Student: The target is a lysozyme inhibitor LprI-like N-terminal domain-containing protein from Roseobacteraceae, possibly just one domain of it: MRAALLACALLAGPVAAQEITYSDAATAECLAGAQEFTDQRACIGLSSNLCMEAPGGYSTYGMGGCLDAELTFWDGLLNENYRARMVQSKSADEDAALYQPELPSQAEALRDMQRAWITFRDAACDYERSQWGGGTGGGPATLACLMQMTAEQALRLGAAY

The starting binder is a nanobody: QVQLVETGGGLVQPGGSLRLSCTASGFTISFYGMHWVRQAPGKGLEWLSSIRAYAGTTSYADSVKGRFTISRDNAKNTLYLQMNSLQPDDTAVYFCARGIFGPELELFNYWGQGTQVTVSS

Folding the sequences together gives this model.
Amino acid sequence: MRAALLACALLAGPVAAQEITYSDAATAECLAGAQEFTDQRACIGLSSNLCMEAPGGYSTYGMGGCLDAELTFWDGLLNENYRARMVQSKSADEDAALYQPELPSQAEALRDMQRAWITFRDAACDYERSQWGGGTGGGPATLACLMQMTAEQALRLGAAY
Amino acid sequence: QVQLVETGGGLVQPGGSLRLSCTASGFTISFYGMHWVRQAPGKGLEWLSSIRAYAGTTSYADSVKGRFTISRDNAKNTLYLQMNSLQPDDTAVYFCARGIFGPELELFNYWGQGTQVTVSS
């Protein structure tokens, strides 16, 4: 006697992508109104925090999406400010080549500093992640660390000298 | 000691597909931003694609968007580039690199030696 197998079909529909509600607006508007470095630093995380408070953003997966989105904003600003600072540094090096050829290259120092900073940021945020011992908060905590450090460097390279 | 080794290059006909691999040693690939870059004959470096550490968010240059897919296998410590609908303009040496997320090539601080891809009849 074969027992009839009752097939309990789990409906394995596609996992709906958790949509976040993200906009750069809060952080960007805060920066537009901030003049001093300290005030600018206070703008970090405003857009991602609003994203994480909205539907889809409060899960661990959604928090990661929100933080990565603001990190992407700060990556863009960092790259823009690095390029602008590199133009200034190369112009200074051209003047030095004419009048003070013994001076070290500003452009090379900027490149070397930024390459070293990338290595340091990654190691610092790997250390941050390691403190979670595999817990689900480790991903968002790492992205928050990357966002904070990237934002601070973007602001530093954007400062007038 | 950080090393990146690209494999999977070769000759392919127009419209064909190829998958490149980049095996990393000396670091855990999922902890860093990873990139694909190419250099066509007589041309400069062109950034193609990046994958972020941790969340693995991807980005692509407009020239390859929709045809190329970056991915990684963390168990094998290997980065991939799936290249579809290849055209003669895709002929280049292909490099993987580690660095900042985005297209700023001078900020990629570790590079492989490259693998040749040739798209020809």

How does it sit on the target?

Tutor: Every structure and every change in binding here is a computed prediction, not a measurement. Numbering is sequential along each chain. The nanobody lies against a helical surface. In CDR1, F31 rests on target R129 and Y32 on target D122. In CDR2, R52 pairs with target D68 and D75, and Y54 meets target T142. CDR3 sets I100 and L107 against target I118, while E104 and E106 form salt bridges with target R83 and R111, respectively.

Student: The first step mutates binder F to W at position 31 and T to Y at position 57. F31 lies on target R129, and T57 has no stable partner. What happens?

Tutor: The pair is predicted to be neutral, so the start remains the current lead. W31 still lies on R129, Y57 only grazes target D68, and binder Y32 loses its contact with target D122. The larger rings seem to find little extra surface.

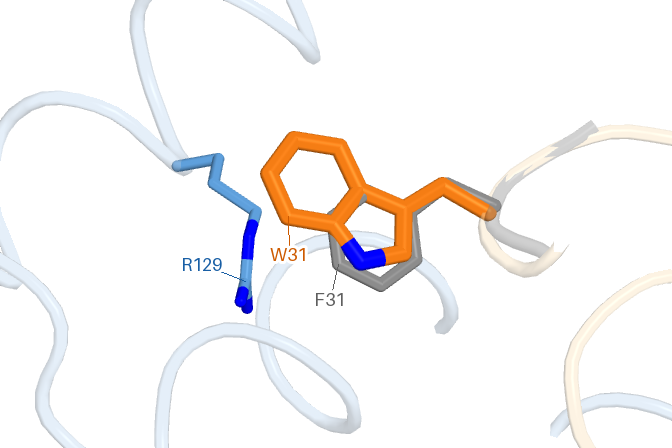
F to W at position 31 beside target R129, with the old side chain gray, the new one orange and target residues blue. Here and below, any dashes link polar atoms that lie close in one sampled model; the discussion ignores those that don't recur across predictions.

Student: What about L to K at position 107 with F to Y at position 108? L107 nestles against target Y82, Q114 and I118, and F108 has a backbone hydrogen bond to target R115.

Tutor: The modelled interface deteriorates sharply, leaving no reliable pose. A likely cause is putting a charge where leucine covers largely nonpolar surface, though the two mutations cannot be separated.

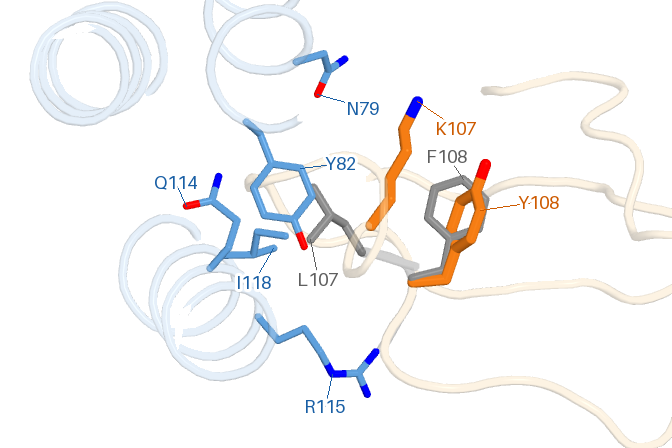
L to K at position 107 and F to Y at position 108, with target Y82, Q114, R115 and I118.

Student: And Y to N at position 32 with E to I at position 106? Y32 touches target D122, while E106 bonds with target Y82, R111 and R115.

Tutor: This is computed to be strongly unfavorable, and the binder's placement becomes uncertain. Isoleucine can supply neither glutamate's salt bridge nor its side-chain hydrogen bond, which may account for part of the loss.

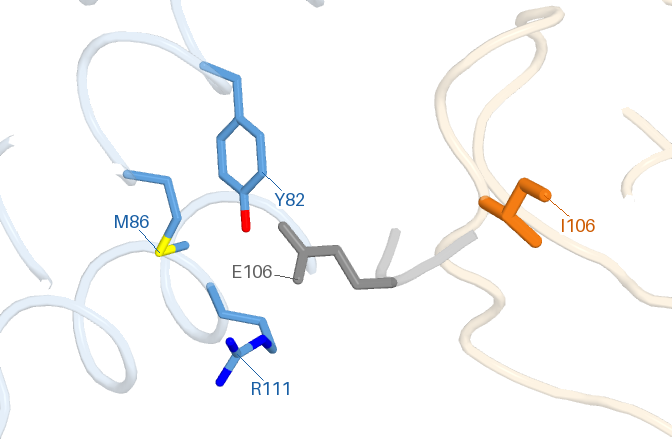
E to I at position 106, with target Y82, M86 and R111.

Student: In CDR3, G99 has no steady contact and F101 just brushes target D75 and N79. How do G to L at position 99 and F to R at position 101 fare?

Tutor: They are expected to hurt badly. No trustworthy pose emerges, so contacts cannot explain it. Possibly the loop needs glycine's small size and flexibility, or an uncharged ring at 101.

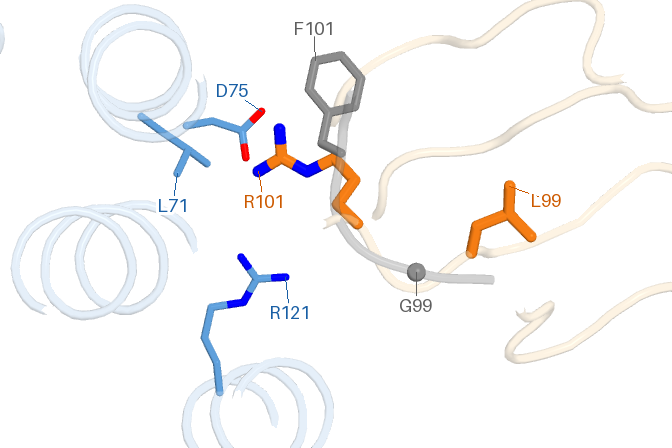
G to L at position 99 and F to R at position 101, with target L71, D75 and R121.

Student: Take Y to R at position 32 and E to R at position 106. The tyrosine lies on target D122, and the glutamate pairs with target R111.

Tutor: That step is predicted to be highly deleterious, with no dependable geometry. Arginine might look suited to D122, but at 106 it would bring positive charge toward target R111 and R115, where repulsion is plausible.

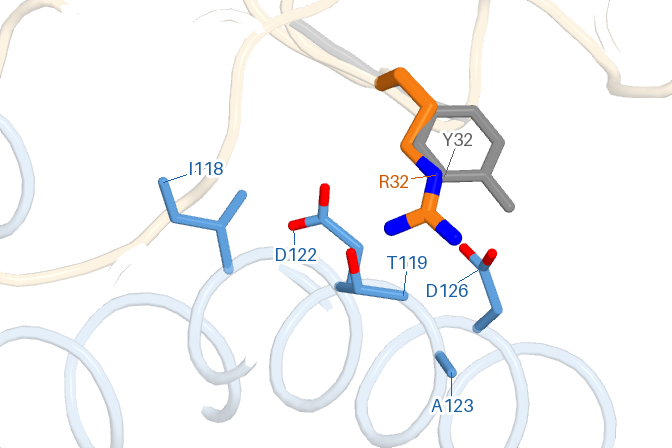
Y to R at position 32, with target I118, D122 and D126.

Student: What of R to L at position 52 with E to W at position 106? R52 engages target D68, T72 and D75, and E106 engages target Y82, R111 and R115.

Tutor: The modelled interface deteriorates greatly, and the nanobody has no clear placement. Two charged residues become hydrophobic at once, probably giving up salt bridges on two separate loops.

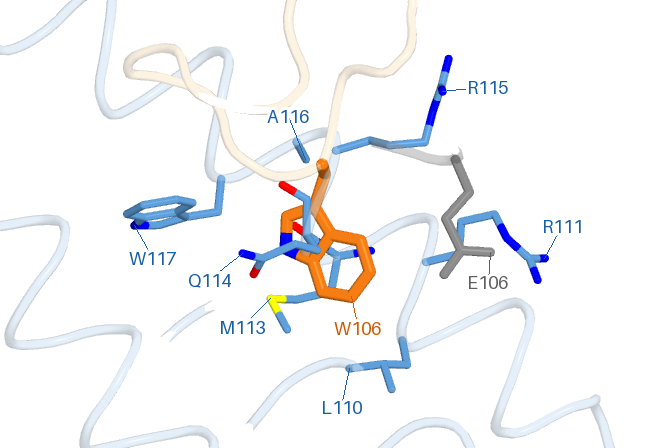
E to W at position 106, with target R111, Q114 and R115.

Student: Suppose we mutate R to N at position 52 and I to F at position 100. R52 has those same partners, and I100 sits on target L78 and I118.

Tutor: The combination is computed to be neutral, and the start is still the current lead. N52 only skims target D68 and T72. F100 keeps both isoleucine contacts and adds target N79, while binder A55 settles against D68. The added packing may offset the lost salt bridges, or those bridges may contribute little.

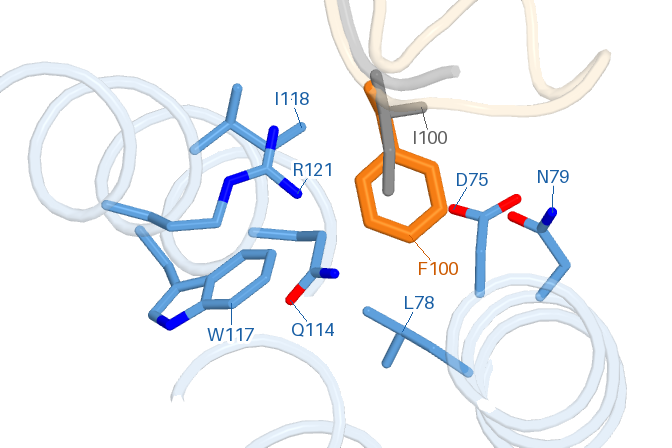
I to F at position 100, with target L78, N79 and I118.

Student: How about F to R at position 31 and G to L at position 102? F31 leans on target R129, and G102 lightly touches target N79.

Tutor: These are expected to hurt, and the pose is too uncertain to read. One possibility is that an arginine facing R129 replaces ring packing with repulsion, but the leucine could also contribute.

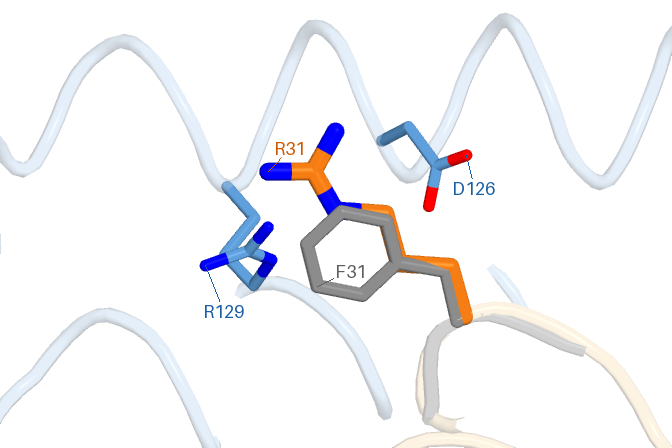
F to R at position 31, with target D126 and R129.

Student: And F to Y at position 31 with A to G at position 53? Again F31 starts on target R129, while A53 has no consistent contact.

Tutor: The modelled interface improves, and this becomes the current lead. Y31 lies against target G139, T142 and L143. G53 grazes target D68, and its neighbor Y54 gains packing against target Y61 and G65, plus a backbone hydrogen bond to D68. Glycine may let CDR2 settle closer while tyrosine finds a broader seat, but neither mutation can take the credit alone.

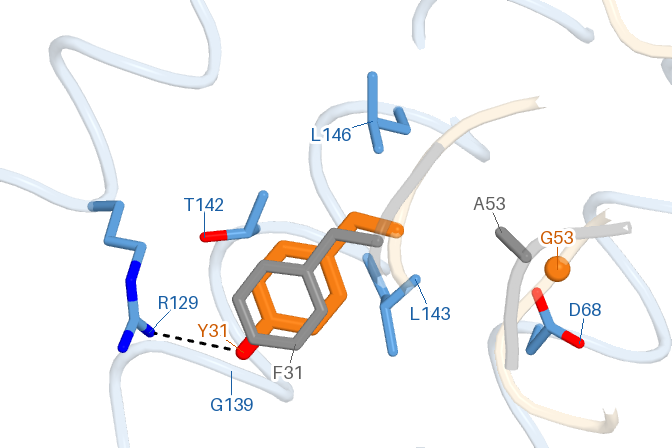
F to Y at position 31 and A to G at position 53, with target D68, R129, G139, T142 and L143.

Student: From that lead, consider Y to W at position 54 and L to Y at position 107. Y54 covers target Y61, G64, G65, D68 and L143, and L107 covers target Y82, Q114 and I118.

Tutor: The result is computed to be very unfavorable, without a credible pose. Both original residues already have several close neighbors, so one or both larger rings may not fit.

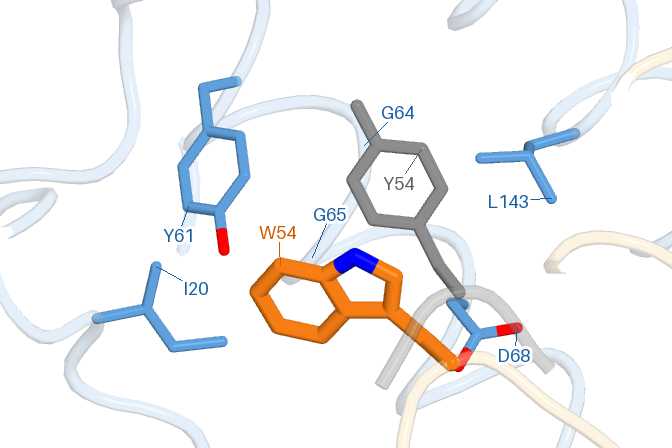
Y to W at position 54, with target Y61, G64, G65, D68 and L143.

Student: What about E to D at position 106 and N to D at position 109? E106 now rests on target R111 with a backbone bond to target R115. N109 skims target I118, T119 and D122.

Tutor: They are predicted to be severely deleterious, and the binding geometry is unresolved. Aspartate keeps the charge at 106 but shortens its reach, while a new negative charge at 109 could repel D122.

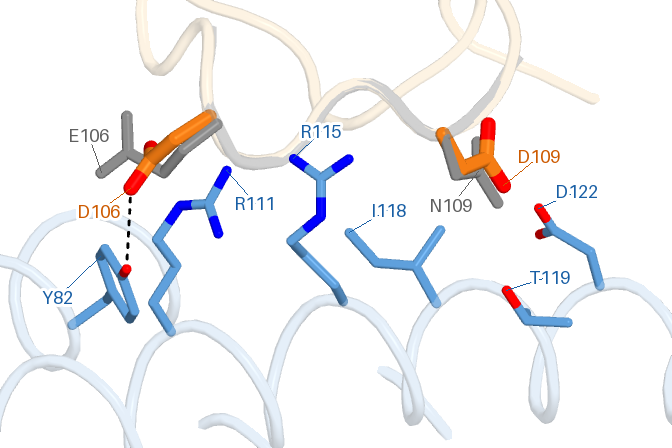
E to D at position 106 and N to D at position 109, with target R111, R115, T119 and D122.

Student: G53 grazes target D68, and F101 now presses on target D75. What follows from G to Q at position 53 and F to R at position 101?

Tutor: This step is expected to hurt a great deal, and it yields no reliable pose. Glutamine may crowd CDR2. Both pairs containing R101 fare poorly, suggesting that a nearby aspartate is not enough to make arginine suitable.

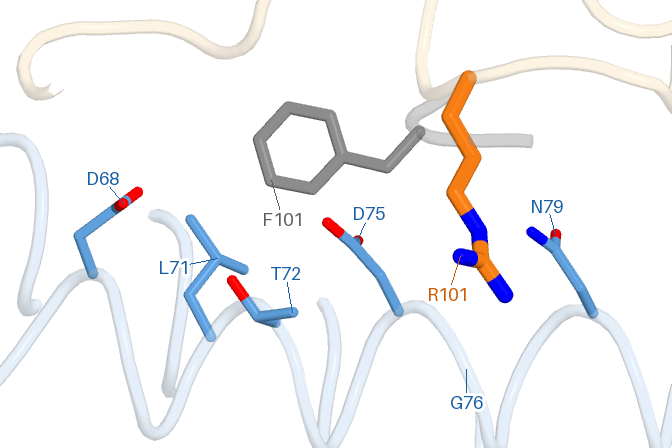
F to R at position 101, with target L71, T72, D75 and N79.

Student: Then F to M at position 101 with E to W at position 104? F101 contacts target D75, and E104 forms a salt bridge with target R83.

Tutor: The modelled interface deteriorates. M101 makes only glancing contact with target D75 and N79, while W104 lies against target Y82 and R83. That packing apparently fails to make up for losing the ring at 101 and the salt bridge together.

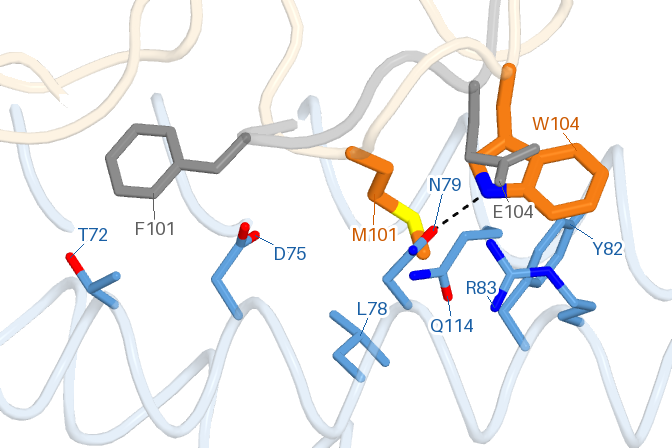
F to M at position 101 and E to W at position 104, with target D75, N79, Y82 and R83.

Student: How do Y to N at position 32 and G to L at position 102 compare with the current lead? Y32 touches target D122 and L146 and hydrogen-bonds to target D126. G102 brushes target N79.

Tutor: They are computed to be unfavorable. N32 has no steady partner, although L102 packs against N79 and binder R98 gains a salt bridge with D126. The cost could come from the lost tyrosine contacts or from restricting the loop at 102.

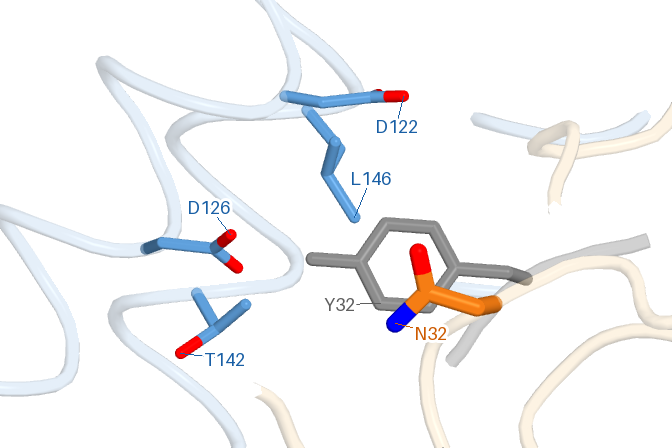
Y to N at position 32, with target D122, D126 and L146.

Student: And E to V at position 106 with N to S at position 109? E106 meets target R111 and R115, and N109 lightly contacts target I118, T119 and D122.

Tutor: That pair is predicted to be strongly deleterious, with no well-defined pose. Short, branched valine probably cannot replace a long acidic side chain beside those arginines. Serine's share is unknown.

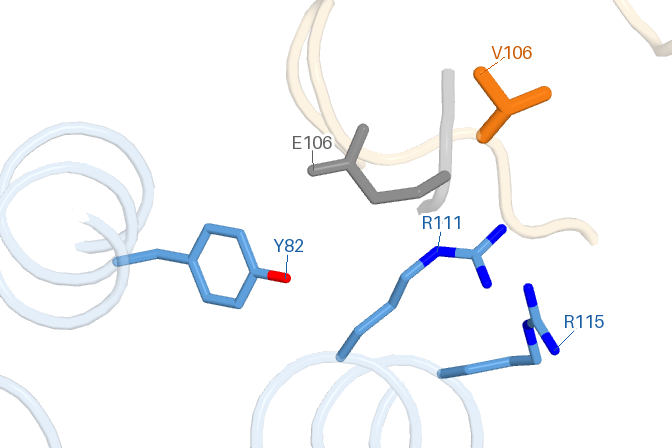
E to V at position 106, with target Y82, R111 and R115.

Student: What about R to Y at position 98 and F to L at position 108? R98 forms a salt bridge with target D122, and F108 has its backbone bond to target R115.

Tutor: This step is predicted to be beneficial, and both mutations join the current lead. Y98 hydrogen-bonds to D122, while L108 only skims R115. Binder G99 gains a backbone hydrogen bond to target R121, and binder N109 packs against R115 and bonds to its backbone. Three binder contacts are lost: Y32's bond to target D126, Y54's packing on target G65 and E104's on target R83. The benefit may come from CDR3 reseating as a whole.

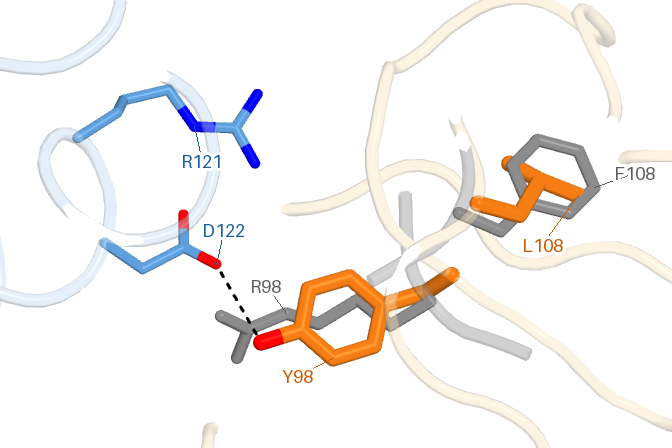
R to Y at position 98 and F to L at position 108, with target R121 and D122.

Student: From there, take Y to L at position 31 and E to A at position 106. Y31 spans target R129, G139, T142 and L143. E106 contacts target Y82, R111 and R115.

Tutor: The mutations are expected to hurt. L31 retains only T142 and L143, and A106 keeps just the backbone bond to R115. Both smaller side chains cover less of the target, which likely explains the decline.

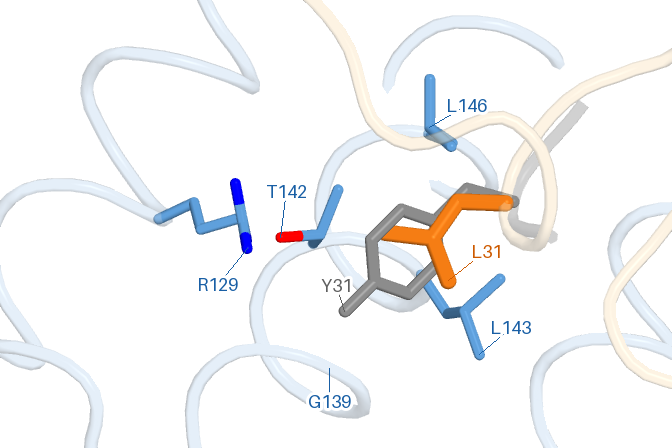
Y to L at position 31, with target R129, G139, T142 and L143.

Student: What of Y to N at position 32 with E to M at position 104? Y32 rests on target D122 and L146, while E104 now hardly reaches target Y82 and R83.

Tutor: Together they are predicted to be neutral, so the current lead stands. N32 grazes target R121 and D122, and M104 lies along target N79, Y82 and R83. Binder F101 gains target L146, but binder R52 loses its bridge to target D75, and binder A55 its bond to target D68. Gains and losses appear to balance.

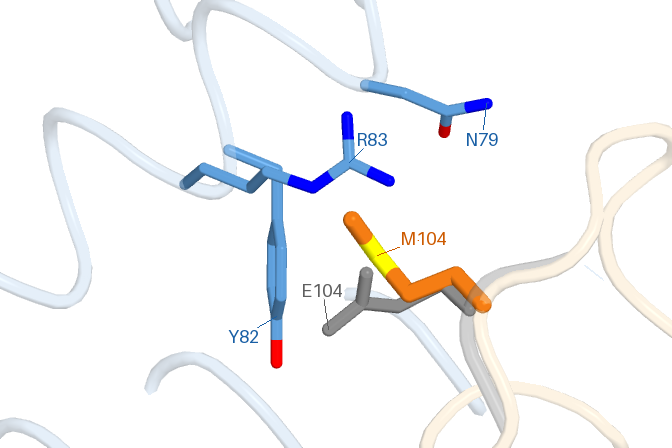
E to M at position 104, with target N79, Y82 and R83.

Student: Which design ranks highest overall?

Tutor: The one carrying F to Y at position 31, A to G at position 53, R to Y at position 98 and F to L at position 108. It is computed to be far more favorable than the start, with moderate confidence in its interface. Its sequence is: QVQLVETGGGLVQPGGSLRLSCTASGFTISYYGMHWVRQAPGKGLEWLSSIRGYAGTTSYADSVKGRFTISRDNAKNTLYLQMNSLQPDDTAVYFCAYGIFGPELELLNYWGQGTQVTVSS

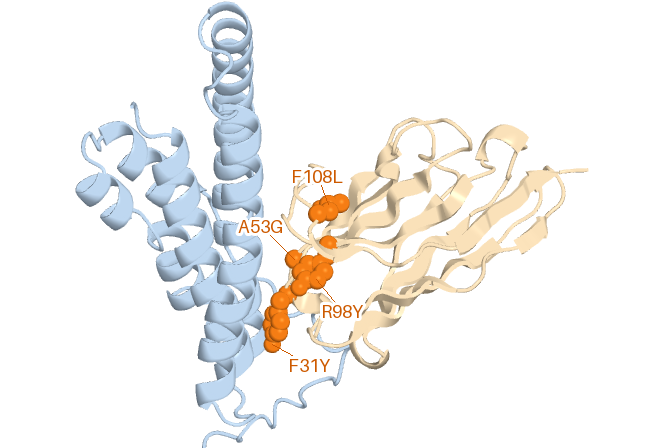
The final complex, with the target pale blue, the binder pale orange and side chains that differ from the start as orange spheres.

Student: So what does this target want from a binder?

Tutor: Mutations come in pairs here, so single-position preferences are inferences. The predictions favor tyrosine at binder position 31, spanning target R129, G139, T142 and L143, and glycine at 53 beside a Y54 that lies against target Y61 and G64. In CDR3 they favor Y98 bonding to target D122, together with L108, glycines at 99 and 102, a hydrophobic residue at 100 on target I118, and phenylalanine at 101 against target L71, D75 and R121. They also favor keeping L107 on target Y82 and Q114, and N109 bonding to target R115 and T119.

The most consistent signal is glutamate at 106, beside target Y82, R111 and R115: every pair that replaces it is predicted to be deleterious, even with aspartate. Binder positions 32, 52 and 104 seem more negotiable when packing is gained elsewhere. The predictions discourage positive charge at 31, 101, 106 or 107, and extra bulk at 54 and 107 together.